# Shaping a minibinder against a nuclease A inhibitor family protein

The target is a nuclease A inhibitor family protein from Hymenobacteraceae, possibly a single domain of it. Its site consists mostly of loops, with a little strand and helix.

Target sequence: MNQEQLKQELKKAADGLLMLSETEEAIECFFHEKPDHEPFTPDLVVKWAGKPAGKKVEVQELDYFFRNMVREDPDEGPQQHEQAARFRNLVATLKELLQDVKVYKIDEIGVDVYILGRTPDGDYAGYKTIVVET

Starting binder: NEENLSGLSRAELRRRTRRLLKRTRREFRRFLKRFRRAIARRRRGEEGAMSEEEYQEYMRVYEELRVEIRALMAFLFRQ

Predicted structure:
Amino acid sequence: MNQEQLKQELKKAADGLLMLSETEEAIECFFHEKPDHEPFTPDLVVKWAGKPAGKKVEVQELDYFFRNMVREDPDEGPQQHEQAARFRNLVATLKELLQDVKVYKIDEIGVDVYILGRTPDGDYAGYKTIVVET
Amino acid sequence: NEENLSGLSRAELRRRTRRLLKRTRREFRRFLKRFRRAIARRRRGEEGAMSEEEYQEYMRVYEELRVEIRALMAFLFRQ
Repeated sequence: MNQEQLKQELKKAADGLLMLSETEEAIECFFHEKPDHEPFTPDLVVKWAGKPAGKKVEVQELDYFFRNMVREDPDEGPQQHEQAARFRNLVATLKELLQDVKVYKIDEIGVDVYILGRTPDGDYAGYKTIVVET
Repeated sequence: NEENLSGLSRAELRRRTRRLLKRTRREFRRFLKRFRRAIARRRRGEEGAMSEEEYQEYMRVYEELRVEIRALMAFLFRQ
């Protein structure tokens, strides 16, 4: 699969899907070339996001971040269950297309969240979104 | 009704608190959209963008709403 096909599959998996928290936020595709002269560190995601250096970054495992989004709650209706199925597909797509997928949470007004893994070419791809918790 | 809220049953008080929580969350969501939009405009370098004083006022309101939501949640889910 070439990189343009990979980007299209990522876009398709997130199409029409919203990140739900205290707010409803878009899930946008994200891509960045691998770093040229330095090893990857989570602090690079802050730079890629255009945020001031020194912002705190928390790293989470992919399955842990999505743990409550992929589960069907019997007290919820068909719409919520369909959404859980959409998130299960999103997680499966990330794992299929990318390597070492992690979730990078940047401390900002509302948490900026980057869900990124390595492409076959060694670049970084995935999603960016916002999660607001109180 | 001119009667004190302390005259309400426990169940009615919890129902009113749940309604207040819903309204406050809605207000918080609307406020956040405004605040993040203002931040984005300032980051783009737009003329007339939010001042530092305005940013600090937004921050004060942001924290106040978070505290209020946490307090309402704590009341409803303590037991």

The 79-residue binder has two main helices and begins without a confident placement on the target. Every structure and outcome here is computed, and none has been checked by experiment. Each variant makes replacements in the parent sequence, the best binder so far.

## 1. Position 29

Problem: What follows from changing arginine 29 to glutamate in the first helix?

Solution: The variant is predicted to bind better and becomes the parent sequence. It now has a defined pose, but Glu29 lies near the target's like-charged Glu25, which does not explain the gain.

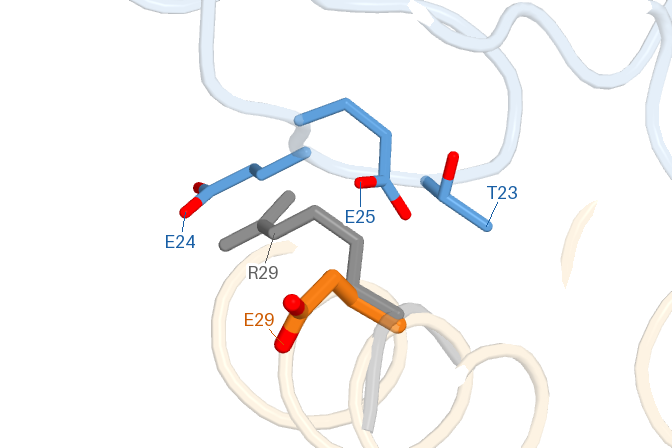
Arginine 29 to glutamate near target Thr23, Glu24 and Glu25, with the old side chain gray, the new one orange and the target blue. Throughout, dashed lines are the polar contacts of just the one model drawn; the description keeps to bonds found in a majority of the models.

## 2. Position 43

Problem: How does arginine 43 to glutamate, further along that helix, fare?

Solution: Computed binding goes up sharply, and the replacement is kept. Arg43 touched the target's Pro52 and paired with its Glu108, but sat near its Lys51 and Lys55. Glu43 forms a salt bridge with Lys55, probably turning repulsion into attraction despite the target's nearby Asp107. Binder Arg25 also gains a salt bridge to target Glu24.

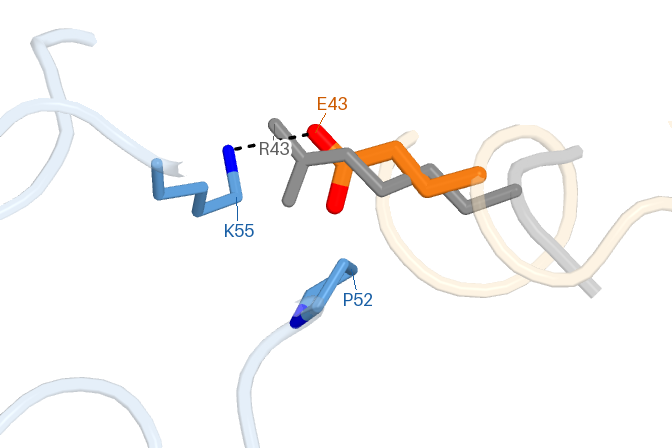
Arginine 43 to glutamate near target Pro52 and Lys55.

## 3. Position 69

Problem: What does isoleucine 69 to proline do in the second helix?

Solution: It is predicted to be very harmful and is discarded. Ile69 rested against target Glu22, whereas the variant has no reliable pose. Proline lacks a backbone amide hydrogen and probably disrupts the helix.

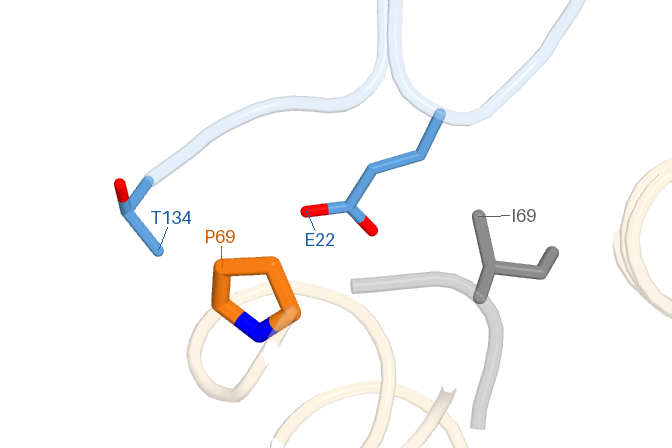
Isoleucine 69 to proline near target Glu22 and Thr134.

## 4. Position 36

Problem: What happens on changing arginine 36 to tyrosine in the first helix?

Solution: This is expected to reduce affinity greatly, so Arg36 stays. Although close to the target's Lys51, the arginine hydrogen-bonds to the target backbone at Ile109 and Gly110, lies against Ile109 and Ile130, and pairs with Asp112. Tyrosine cannot supply that positive charge or multiple hydrogen-bond donors, which may be why the pose becomes uncertain.

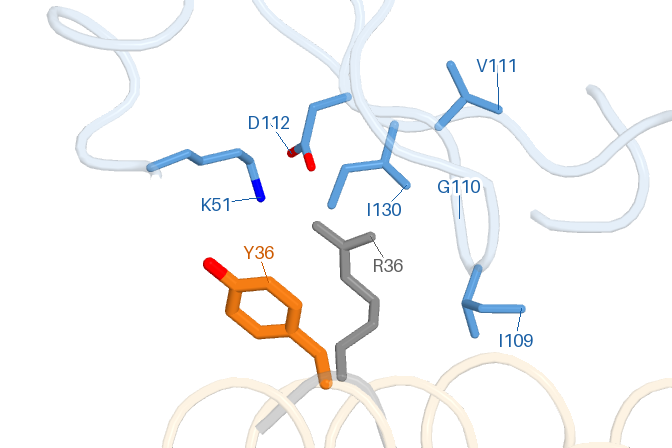
Arginine 36 to tyrosine near target Lys51, Ile109, Gly110, Asp112 and Ile130.

## 5. Positions 61 and 69

Problem: How do valine 61 to isoleucine and isoleucine 69 to alanine act together?

Solution: The pair is predicted to bind far worse and is dropped. Both sit in the second helix, where Val61 had no lasting target contact and Ile69 touched target Glu22. No dependable pose remains, and neither replacement can be blamed individually.

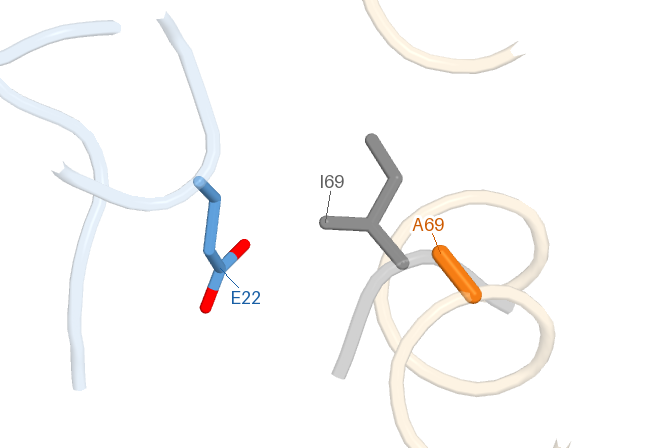
Isoleucine 69 to alanine near target Glu22.

## 6. Positions 29, 36 and 70

Problem: What comes of glutamate 29 to tyrosine, arginine 36 to leucine and arginine 70 to lysine?

Solution: Computed binding goes down steeply, leaving the parent sequence in place. Glu29 contacted target Thr23 and the Glu24 backbone, while Arg70 paired with target Glu22. The variant cannot be placed confidently. Losing Arg36's polar bonds is a plausible cause, given variant 4, but the other replacements may contribute.

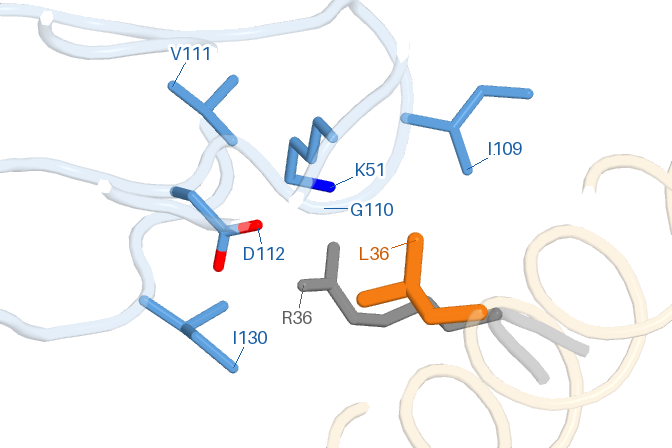
Arginine 36 to leucine near target Lys51, Ile109, Gly110, Asp112 and Ile130.

## 7. Position 59

Problem: What is the effect of methionine 59 to glutamine in the second helix?

Solution: The replacement is predicted to be very harmful and is rejected. Met59 lay against target Ile109. Glutamine is similar in length but polar, so it probably suits that hydrophobic neighbor poorly, and no clear pose emerges.

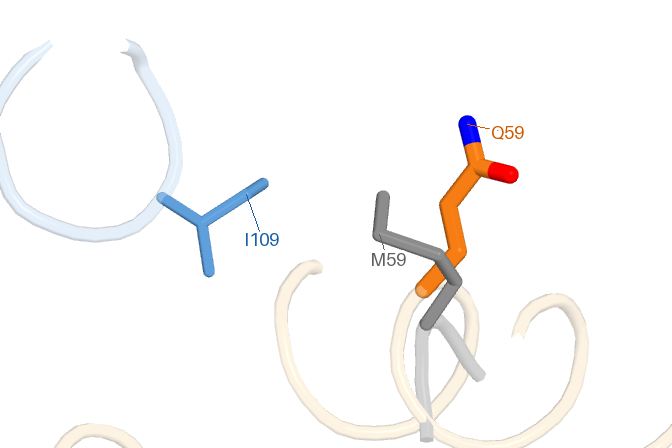
Methionine 59 to glutamine near target Ile109.

## 8. Positions 29 and 65

Problem: How does glutamate 29 to serine fare alongside leucine 65 to lysine?

Solution: Computed binding stays about level, and the parent sequence is retained. Ser29 keeps the hydrogen bond to target Glu24's backbone, shedding both the Thr23 contact and the like-charge encounter with Glu25. Binder Arg26 takes over from Arg25 in pairing with target Glu24. Neither residue at binder position 65 steadily touches the target.

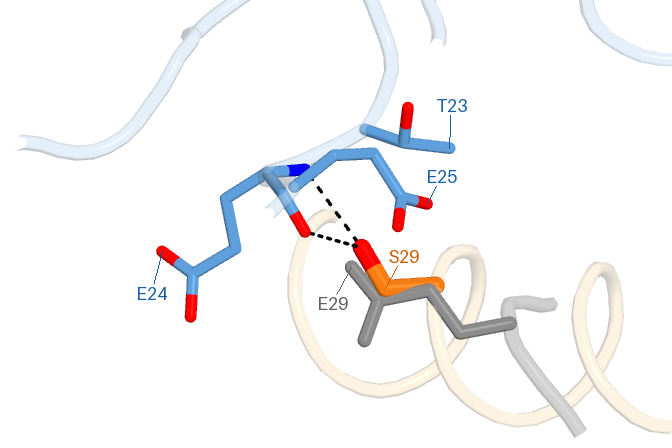
Glutamate 29 to serine near target Thr23, Glu24 and Glu25.

## 9. Positions 39, 69 and 73

Problem: What results from isoleucine 39 to leucine, isoleucine 69 to valine and methionine 73 to leucine?

Solution: The combination is expected to reduce affinity and is set aside. Leu39 still meets target Ile109, and Val69 still meets target Glu22, but Leu73 loses methionine's glancing contact with target Ser21 and Glu22. Binder Arg25 also loses its bonds to that loop. Small shape changes may shift the fit, though none is isolated here.

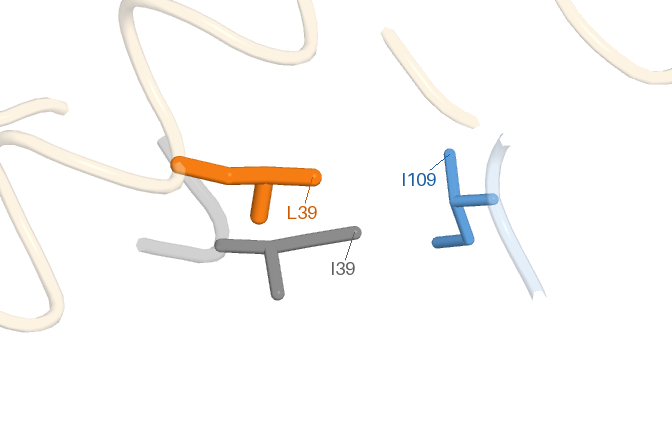
Isoleucine 39 to leucine near target Ile109.

## 10. Position 35

Problem: What does phenylalanine 35 to valine do in the first helix?

Solution: The variant is predicted to bind much worse, so Phe35 remains. Its ring lay against target Ile109. Valine is smaller and less suited to helices, either of which could explain why the pose is no longer trustworthy.

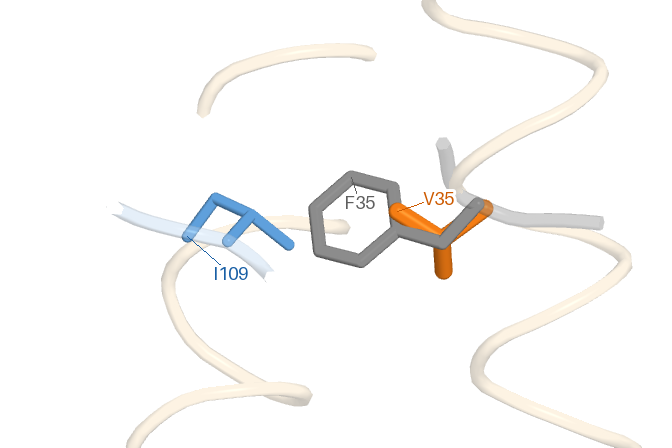
Phenylalanine 35 to valine near target Ile109.

## 11. Positions 1 and 29

Problem: What happens when asparagine 1 to phenylalanine accompanies glutamate 29 to serine?

Solution: The pair is expected to enhance affinity, and both replacements carry forward. Ser29 again bonds to target Glu24's backbone without bringing a negative charge near Glu25. Binder Arg26 pairs with target Glu24, and binder Phe28 gains contact with target Glu22. Position 1, at the binder's tip, makes no steady contact before or after. Since variant 8 also contained Ser29, serine alone cannot take the credit.

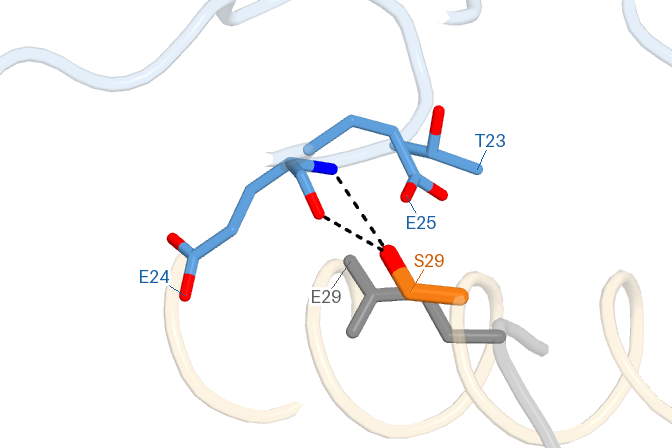
Glutamate 29 to serine near target Thr23, Glu24 and Glu25.

## 12. Position 77

Problem: How does phenylalanine 77 to tyrosine, near the second helix's end, fare?

Solution: It is predicted to be harmless but no real help, and is not adopted. Both rings touch target Glu76, and tyrosine adds a hydrogen bond. That bond may merely replace one with water.

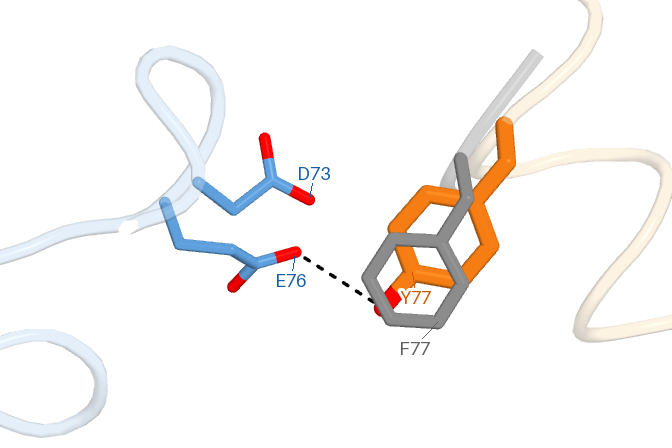
Phenylalanine 77 to tyrosine near target Asp73 and Glu76.

## 13. Position 35

Problem: What follows from phenylalanine 35 to methionine?

Solution: Computed binding goes down, and Phe35 stays. Methionine preserves the contact with target Ile109, and the loss is milder than with valine. Together, the two variants suggest that a broad, rigid ring fits best.

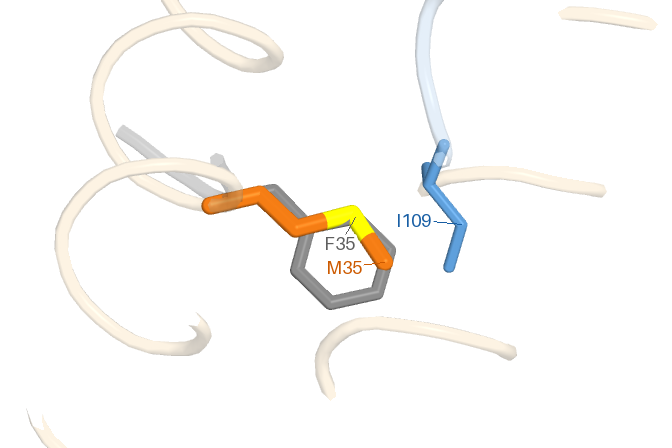
Phenylalanine 35 to methionine near target Ile109.

## 14. Position 26

Problem: What is the effect of arginine 26 to aspartate in the first helix?

Solution: This is predicted to be harmful and is not kept. A salt bridge with target Glu24 gives way to two neighboring negative charges. That probably outweighs a new hydrogen bond from binder Ser29 to target Glu25.

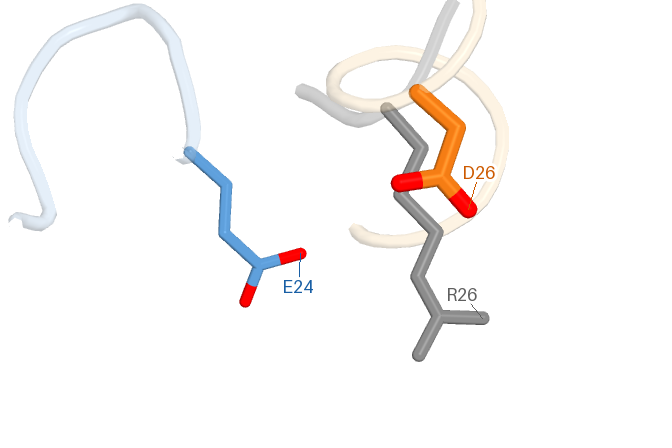
Arginine 26 to aspartate near target Glu24.

## 15. Positions 17, 68 and 69

Problem: What comes of threonine 17 to isoleucine, glutamate 68 to arginine and isoleucine 69 to alanine?

Solution: The variant is predicted to bind better and becomes the parent sequence. Binder positions 17 and 68 have no steady target contact before or after, while Ala69 still touches target Glu22. Binder Arg10 and Arg14 gain salt bridges to target Asp75 and Glu76, respectively, as binder Phe77 loosens from Glu76. The benefit may therefore be indirect, and it belongs to the trio. Evidently Ala69, also present in variant 5, can be tolerated.

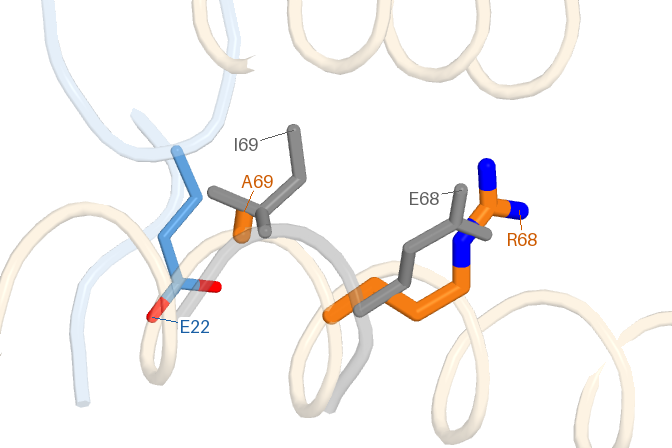
Isoleucine 69 to alanine and glutamate 68 to arginine, with target Glu22.

## 16. Positions 60 and 77

Problem: How do arginine 60 to alanine and phenylalanine 77 to tyrosine act together?

Solution: Predicted affinity is essentially unchanged, so the parent sequence stands. Position 60 makes no steady target contact either way. Tyr77 turns a faint touch on target Glu76 into packing and a hydrogen bond, while binder Arg14 stops resting against target Asp75.

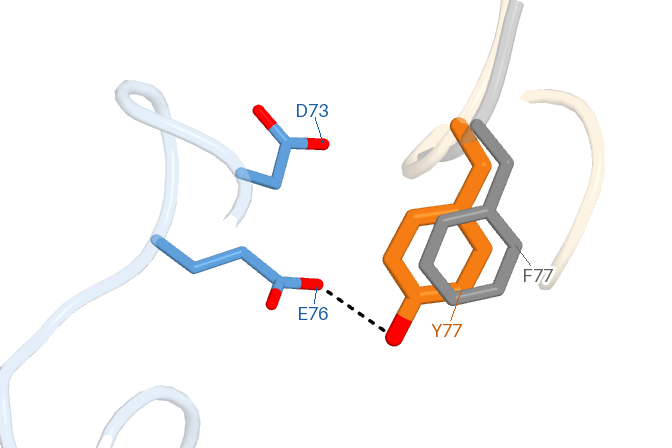
Phenylalanine 77 to tyrosine near target Asp73 and Glu76.

## What this target wants

The best design is variant 15, which has a confidently modelled interface and is predicted to bind far better than the start.

Final binder: FEENLSGLSRAELRRRIRRLLKRTRREFSRFLKRFRRAIARRERGEEGAMSEEEYQEYMRVYEELRVRARALMAFLFRQ

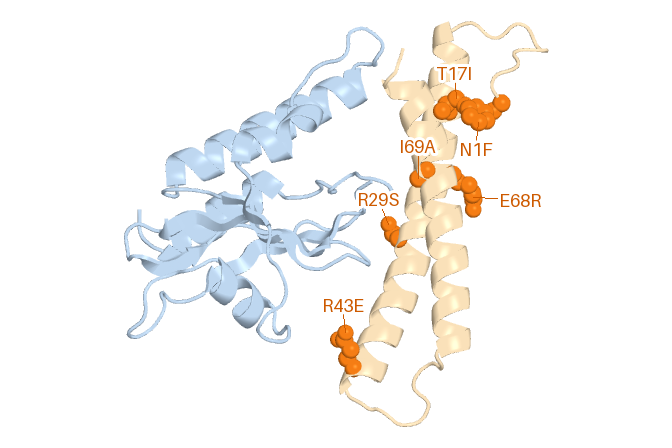
The final complex, with the target pale blue, the binder pale orange and side chains differing from the start as orange spheres.

The predictions favor hydrophobic side chains around target Ile109, supplied by binder Leu32, Phe35, Ile39, Met59 and Tyr62. Beside them, binder Arg36 reaches the target's backbone and Asp112.

They also favor positive charges facing the acidic loops. Binder Arg10, Arg14 and Arg18 engage target Asp75 and Glu76, binder Lys22 and Arg26 pair with target Glu24, and binder Arg66 and Arg70 pair with target Glu22. Binder Arg25, Phe28, Ser29, Ala69 and Met73 line the target's loop from Leu20 to Glu24. Position 43, modelled near target lysines, does better with glutamate than arginine, although it has no steady contact in the final model.

The computed results argue against a smaller side chain at binder position 35, a polar one at 59, a negative charge at 26, proline at 69 and removing Arg36.